Mutations in a minibinder against a Xanthobacter DUF3617 family protein

A proline, set in a loop between a helix and a strand, marks the site on this DUF3617 family protein from Xanthobacter. Around it, hydrophobic side chains mingle with charges of both signs. A 63-residue minibinder meets this surface mainly through its first two helices. All structures and binding effects described here are predicted by computation, and none has been measured.

Target sequence: MGSVFTSSYASAAVFVFVLLGGPAHAETPEIMMAMCRSKAHEALKVRMPEIDTKYEGQRTDGSHAVNGTAFTPSGERTFQCSFNKAGSKITNFVVNKTTAPAQSQGATPSRDEQACLQAVSTTTNNGDVATLRVETSEANTTVIVGVGPKRAPWKCLASKGVVAEVMSITDEGRL

Starting binder: QTKVERLLQDLALLTRGMSADEIRAYAEKSWQDMRDELVQELGGGNEAIARAPYDRYVERLAQ

Co-folded model of the target and the binder:
């Protein structure tokens, strides 16, 4: 089948069905990650710079997976985009439940979480604070607190209701 | 890659296949969403200075 086009304009006129190569392959991971960021931006009302995505590869059925994290006013949200085989269209968009309470089985804010909210509010002189994520270990609790309308992330470490550390992630934690 | 560099790359990638008017509209929304970062990185804190190179980039995409 005129089917075999190797590289366009060579006189050979022999092409594999590759036909320009590019279209026979999926879009690039960079495009899929950008599309997934854009989808999450619209769906979650989070600014593009506050959304991270990672291409996870192609599944056995040919679909592509992109995982992501958005820092929202109500907490860190994780999500996944699935793409068709060509990588040209999001076929499924799933937002996971807020992860903040994964370790707080009591269903109420812990003393550590409340202490951290107060400590971050005091340190930043800003009453607009909200929990983005809570992680509990055997020794302490780590609370990520969003400050202001942009939910600038701050890390707070507390144990038994006592705050041990408060630091900004935005300026000093970025690498 | 800075956040601004990633945004500009995303802009180019996400507007592929759009008309010039659609590209300009999309780019204006992106500007509003990331104004502070763009003004700081492209204009050193001056919005008019940042706007010029941004608009040139957008017009290049729209061609």
């Amino acid at each position: 089948m005129g089917s075999v086009f190797t590289s366009s304009y060579a006189s050979a006129a022999v092409f594999v069905f590759v036909l320009l190569g590019g279209p026979a392959h999926a879009e690039t991971p960079e495009i899929m990650m950008a599309m997934c960021r854009s989808k999450a931006h619209e769906a979650l009302k989070v600014r593009m710079p506050e959304i991270d995505t990672k291409y996870e590869g192609q599944r056995t059925d040919g679909s592509h997976a992109v995982n992501g994290t958005a820092f929202t006013p109500s907490g860190e949200r994780t999500f996944q985009c699935s793409f068709n085989k060509a990588g040209s269209k999001i076929t499924n968009f799933v937002v996971n439940k807020t992860t903040a309470p994964a370790q707080s089985q009591g269903a109420t804010p812990s003393r550590d979480e409340q202490a951290c909210l107060q400590a971050v509010s005091t340190t930043t002189n800003n009453g607009d604070v909200a929990t983005l994520r809570v992680e509990t270990s055997e020794a302490n609790t780590t609370v990520i607190v969003g400050v202001g309308p942009k939910r600038a992330p701050w890390k707070c470490l507390a144990s038994k209701g006592v705050v041990a550390e408060v630091m900004s992630i935005t300026d000093e934690g970025r690498l | 890659q800075t956040k601004v560099e990633r945004l500009l790359q995303d802009l180019a990638l996400l507007t592929r296949g759009m008309s010039a008017d659609e590209i300009r509209a999309y780019a204006e929304k992106s500007w509003q969403d990331m104004r502070d970062e763009l003004v700081q990185e492209l204009g050193g804190g001056n919005e008019a200075i940042a706007r010029a190179p941004y608009d040139r980039y957008v017009e290049r995409l729209a061609q």

The binder's first helix lies along the target helix bearing Glu30, Ala34, Arg37 and Ser38, and its second faces the target loop of Arg47, Met48 and Pro49. Each variant is made from, and compared with, the best design so far, called the incumbent. Mutations are always in the binder.

The binder with Leu14 to Met is predicted to underperform the incumbent by a wide margin. Leu14, in the first helix, rests against target Ala34, Met35 and Ser38, whereas methionine misses Ser38. Both are hydrophobic, so the branched shape of leucine probably fits this patch better than a flexible, unbranched chain.

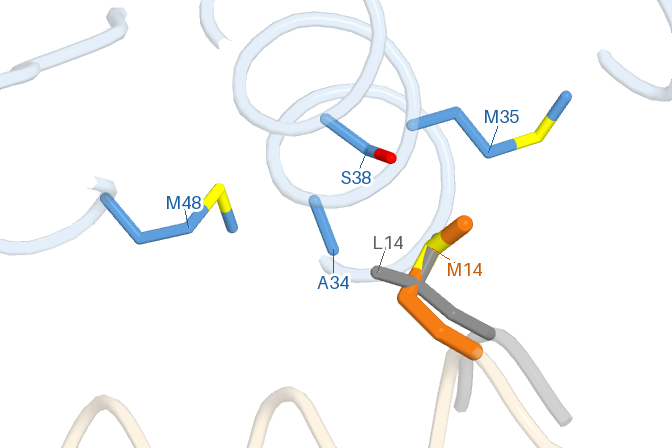
Leu14 to Met near target Ala34, Met35, Ser38 and Met48, with the old side chain gray, the new one orange and target residues blue. These views use one predicted model apiece and draw its polar contacts as dashes; the text counts only contacts that most of the models share.

Introduced together, Asp33 to Phe and Asp36 to Gly are a severe setback for predicted binding. In the second helix, Asp33 lies against target Arg47, hydrogen bonds to it through backbone, and also bonds to the Met48 backbone. Asp36 has no steady partner. The variant cannot be placed reliably on the target. Lost polar contacts or a helix loosened by glycine could each be responsible.

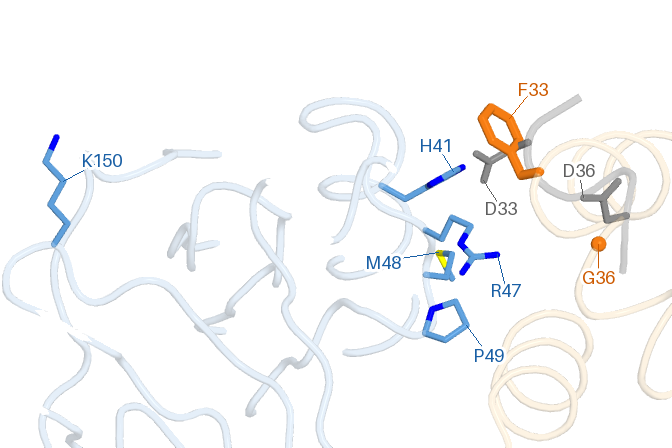
Asp33 to Phe and Asp36 to Gly, with target His41, Arg47, Met48 and Pro49.

With Lys3 to Tyr installed, the design is expected to prove a far inferior binder. Either side chain touches target Pro49 from the start of the first helix, but the variant loses the hydrogen bond from binder Asp33 to the target Met48 backbone. The stiff ring may disturb how the binder meets this loop, although the contacts hardly account for so large a drop.

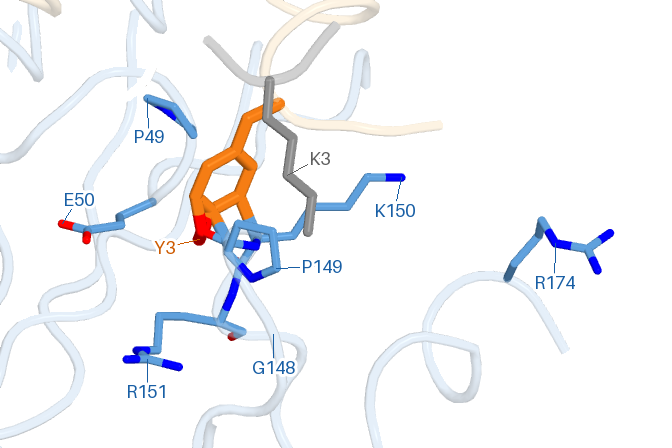
Lys3 to Tyr beside target Pro49 and Glu50.

The variant carrying Arg16 to Tyr binds less well than the incumbent in the model. From the loop after the first helix, Arg16 forms a salt bridge with target Glu27 and leans on Ile31. Tyrosine holds neither contact, which suggests that this spot suits a long, positively charged side chain.

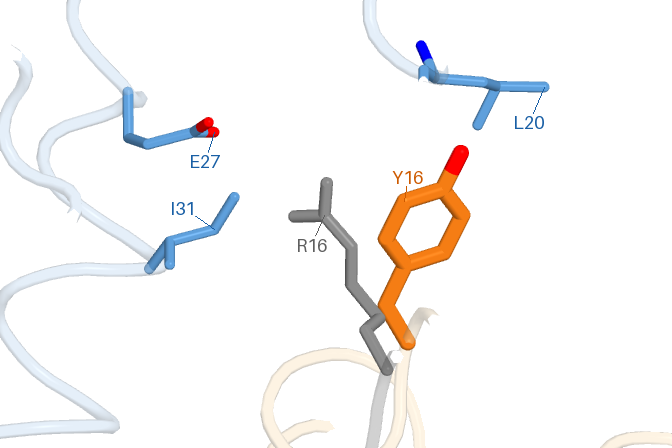
Arg16 to Tyr, with target Leu20, Glu27 and Ile31.

Glu37 to Arg is a setback for computed binding. In the second helix, Glu37 pairs with target Arg47 but sits near the like charge of target Glu50. Arginine reverses the arrangement, pairing with Glu50 and confronting Arg47, and the binder shifts. Either charge apparently meets some repulsion here, and the positive one fares worse.

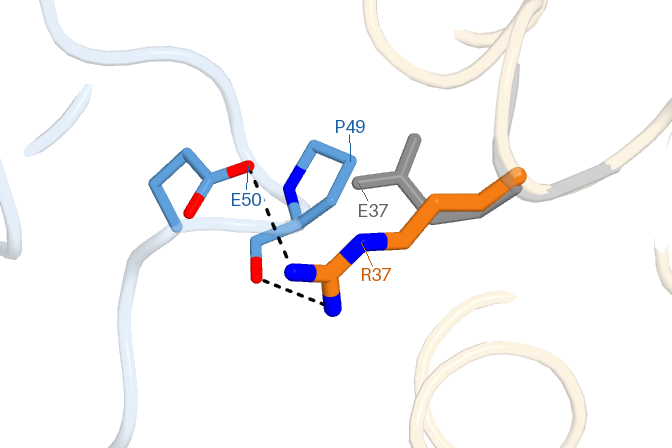
Glu37 to Arg near target Pro49 and Glu50, with the old binder laid onto the new pose.

Once Arg6 to His is installed, the design is predicted to be a much poorer binder. Arg6, in the first helix, runs alongside target Arg37 despite their shared charge and forms a salt bridge with target Asp52. Histidine keeps no steady contact, and the binder moves. It is probably too short and too weakly charged to engage Asp52.

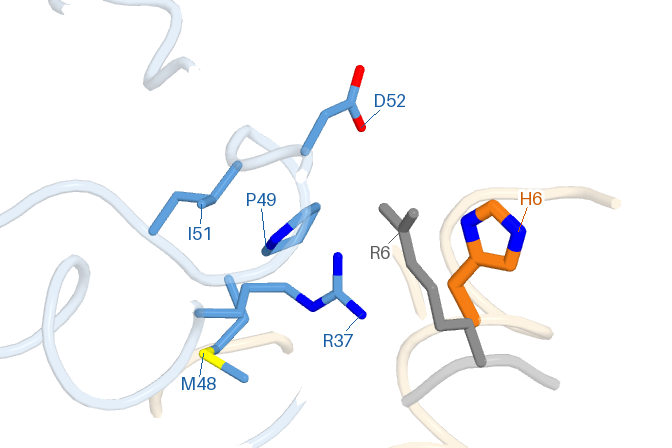
Arg6 to His, with target Arg37, Pro49, Ile51 and Asp52.

The binder with Gln9 to Arg and Met34 to Gln is predicted to outbind the incumbent. In the first helix, Gln9 only grazes target Glu30, while arginine lies against it in a salt bridge. In the second, Met34 touches target Pro49, while glutamine touches Met48 as well. The binder resettles, and its Asp33 leaves target Arg47 and Met48 to rest against and hydrogen bond with His41. Neither mutation can be credited alone, and both are carried forward.

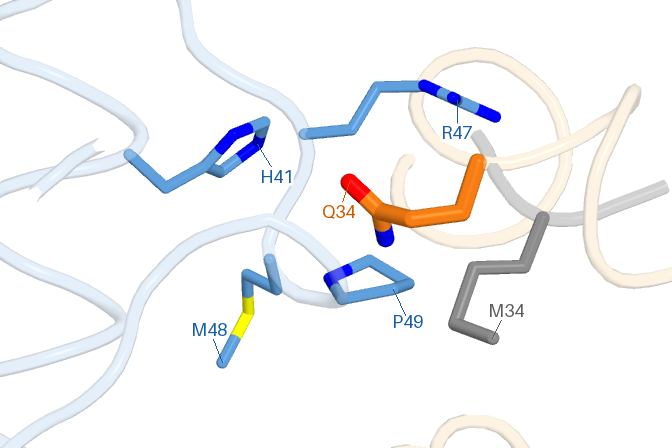
Met34 to Gln, with target His41, Arg47, Met48 and Pro49.

Introduced into this new incumbent, Gln1 to Met is an improvement for modelled binding. Neither residue makes steady contact with the target from the binder's amino terminus, so the contacts do not explain the gain. Met1 is retained.

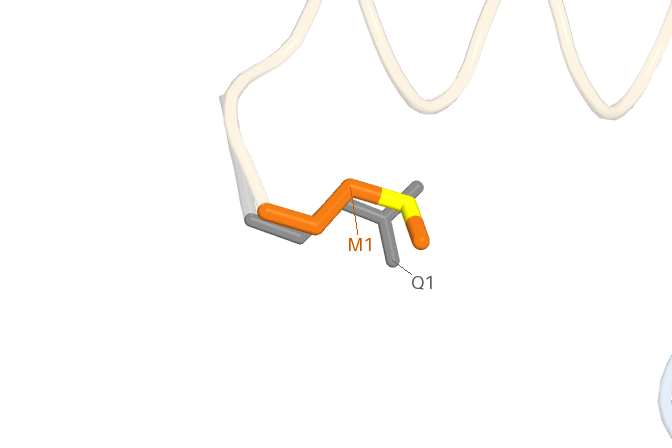
Gln1 to Met, with the old binder laid onto the new pose and no target residue close enough to draw.

With Glu37 to Phe installed, the design is expected to prove a superior binder. In the incumbent's present pose, Glu37 touches target Pro49 and remains near Glu50, but no longer pairs with Arg47. Phenylalanine keeps the proline contact without the like charge, and aromatic rings generally sit well against proline. These advantages seem to outweigh the loss of a salt bridge that binder Asp36 had formed with target Arg47. Phe37 joins the incumbent.

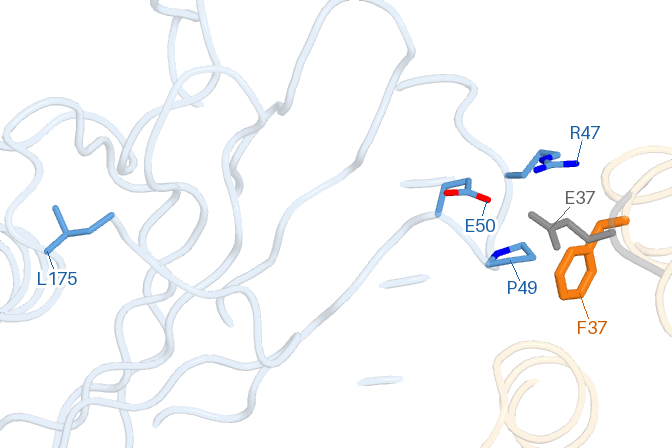
Glu37 to Phe beside target Arg47, Pro49 and Glu50.

The variant with Leu13 to Phe roughly matches the incumbent in predicted binding. Leu13, in the first helix, covers target Glu30 and Ile31. The larger ring also reaches target Ala34, but the binder shifts and its Leu14 loses that same alanine. Gain and loss may simply cancel, and Leu13 stays.

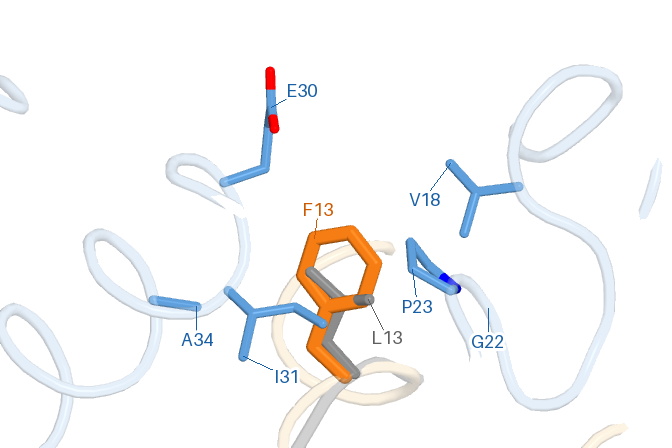
Leu13 to Phe near target Glu30, Ile31 and Ala34, with the old binder laid onto the new pose.

Made together, Arg6 to Gln and Asp10 to Glu are a major setback for computed binding. Arg6 by now adds hydrogen bonds to the target backbone at Pro49 and Ile51 to its Asp52 salt bridge, while glutamine merely brushes target Arg37. One turn along, glutamate preserves the salt bridge of Asp10 with Arg37 and its contact with Ala34, but trades Met48 for packing against Arg37. Binder Leu14 also loses target Ser38. The histidine variant makes the loss of Arg6 a likely cause, though Glu10 may contribute.

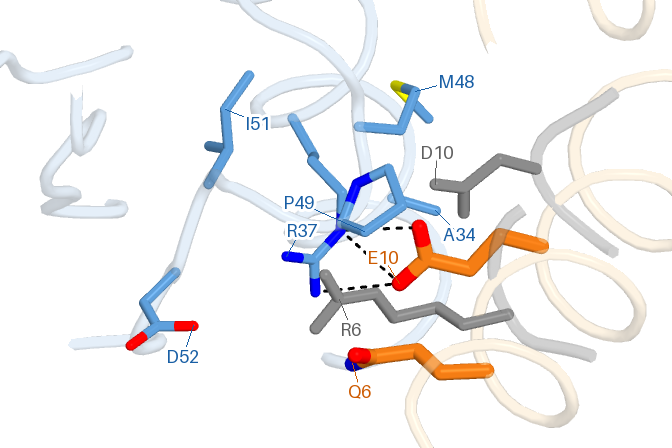
Arg6 to Gln and Asp10 to Glu, with target Ala34, Arg37, Met48, Pro49, Ile51 and Asp52.

With Phe37 to Tyr in place, the design is predicted to be a roughly equivalent binder. Both rings lie against target Pro49, while binder Leu7 exchanges target Met48 for Pro49. The hydroxyl finds no partner, so the ring itself is probably what matters. Phe37 remains.

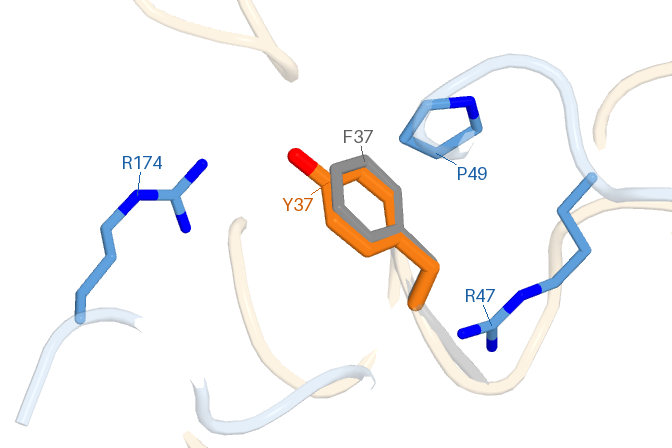
Phe37 to Tyr near target Arg47, Pro49 and Arg174, with the old binder laid onto the new pose.

The binder with Leu14 to Gln and Lys29 to Ala is expected to fall far short of the incumbent. One mutation puts a polar amide where leucine meets target Ala34, Met35 and Ser38. The other removes the second-helix lysine that forms a salt bridge with target Glu42. No dependable bound arrangement emerges, and the two effects cannot be separated.

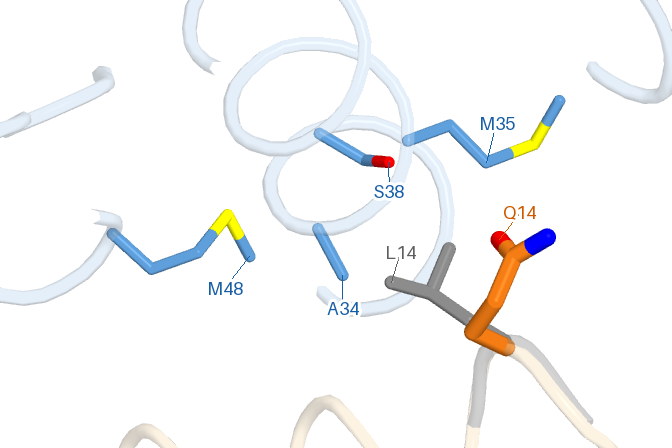
Leu14 to Gln near target Ala34, Met35 and Ser38, with the variant laid onto the earlier design's pose.

In combination, Lys3 to Ser and Leu14 to Val are a large setback for modelled binding. Serine scarcely reaches target Pro49, and valine keeps Ala34 but not Met35 or Ser38. The binder shifts, pulling its Leu13 from target Ile31 and its Gln34 from Pro49. Both replacements are plausibly too short, although their separate costs are unknown.

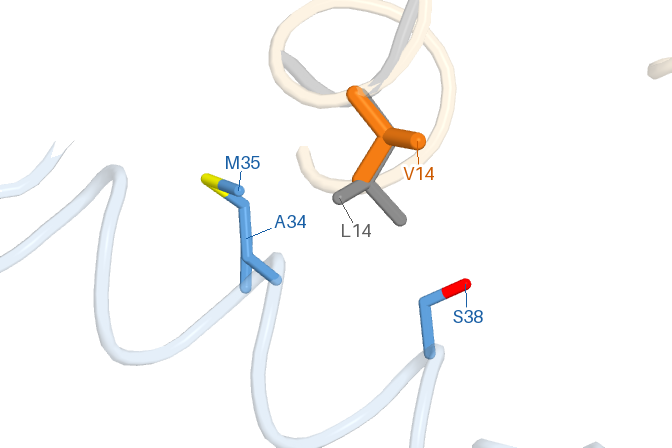
Leu14 to Val near target Ala34, Met35 and Ser38, with the old binder laid onto the new pose.

With Leu14 to Tyr installed, the design is predicted to prove an inferior binder. Tyrosine leaves target Ala34 and Met35 for Ser38, Lys39 and Glu42, and hydrogen bonds to that glutamate. The binder moves, bringing its Tyr26, Ser30 and Asp33 to target Glu42, His41 and Lys45, respectively. Meanwhile, binder Arg6 loses target Asp52 and the Pro49 backbone, and Leu13 loses Glu30. The ring seems too large for the leucine's place, and the new contacts do not appear to repay those surrendered.

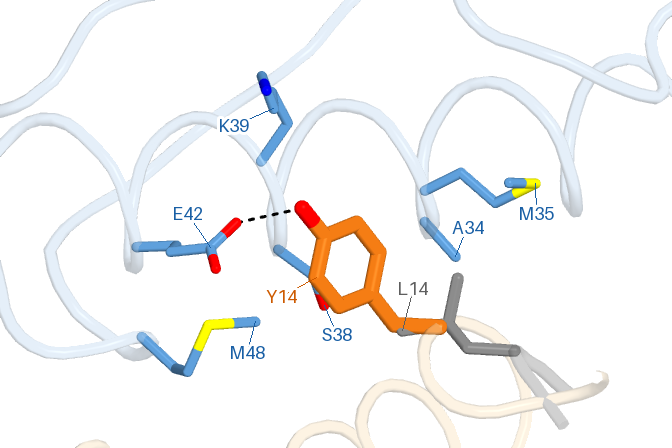
Leu14 to Tyr, with target Ala34, Met35, Ser38, Lys39 and Glu42.

The variant bearing Gln34 to Phe greatly underperforms the incumbent in the prediction. Gln34 lies against target Met48 and Pro49 and now hydrogen bonds to the Met48 backbone. Phenylalanine keeps the packing and extends it to His41 and Arg47, while binder Leu7 gains target Pro49. The ring cannot make the hydrogen bond, however, and may leave a backbone polar group covered but unpaired.

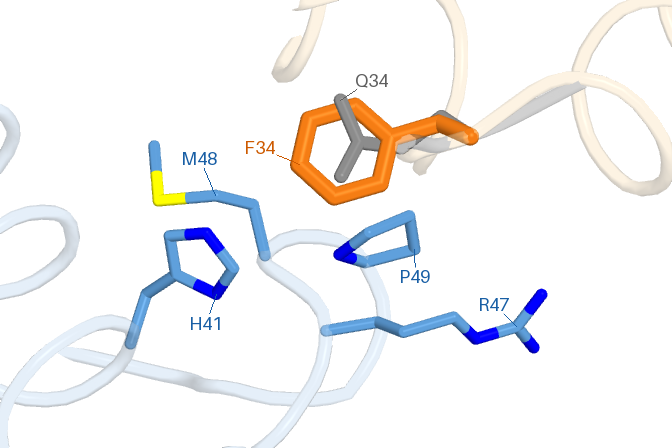
Gln34 to Phe among target His41, Arg47, Met48 and Pro49, with the old binder laid onto the new pose.

Introduced into the incumbent, Arg9 to Ile is an essentially neutral change for predicted binding. Arg9 at this stage only skims target Glu30, and isoleucine has no steady contact. Its earlier salt bridge therefore seems dispensable, hinting that Gln34 was the more useful of that pair, though this is not tested directly. Arg9 is kept.

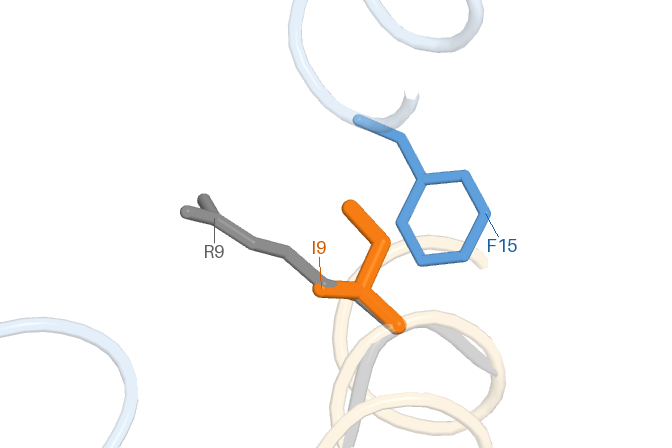
Arg9 to Ile near target Phe15, with the old binder laid onto the new pose.

The best design overall carries Gln1 to Met, Gln9 to Arg, Met34 to Gln and Glu37 to Phe. It is predicted to bind far better than the starting design, and its interface is modelled with confidence.

Final binder: MTKVERLLRDLALLTRGMSADEIRAYAEKSWQDQRDFLVQELGGGNEAIARAPYDRYVERLAQ

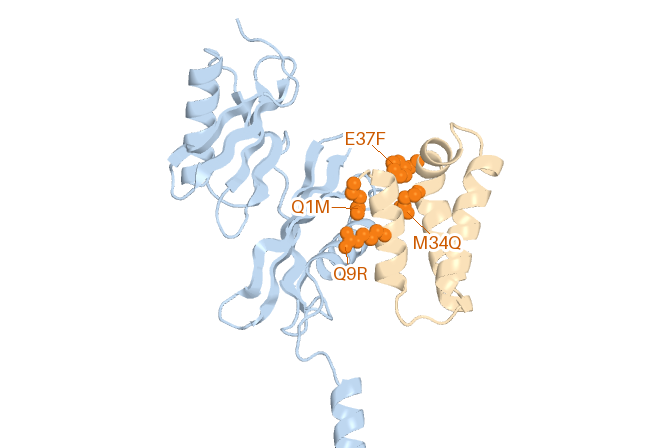
The whole final complex, with the target pale blue, the binder pale orange and side chains that differ from the start shown as orange spheres.

Along the target helix, the predictions favor leucine at binder position 14, spanning Ala34, Met35 and Ser38, with either leucine or phenylalanine at position 13 over Glu30 and Ile31. They favor arginine at position 6, reaching target Asp52 and the nearby backbone, and at position 16, facing Glu27. Binder Asp10, Lys29 and Asp33 complement target Arg37, Glu42 and His41, although none is varied alone. At the target loop, they favor glutamine at binder position 34 for the Met48 backbone, and phenylalanine or tyrosine at position 37 against Pro49. Binder Lys3 and Leu7 complete this part of the interface, and position 9 appears tolerant.

The predictions argue against reshaping Leu14, replacing Arg6 with a shorter residue, placing a charge at position 37, or putting aromatic rings at positions 3, 16 and 34. On this target, added contacts are not expected to help when they come at the cost of a well-placed hydrogen bond or salt bridge.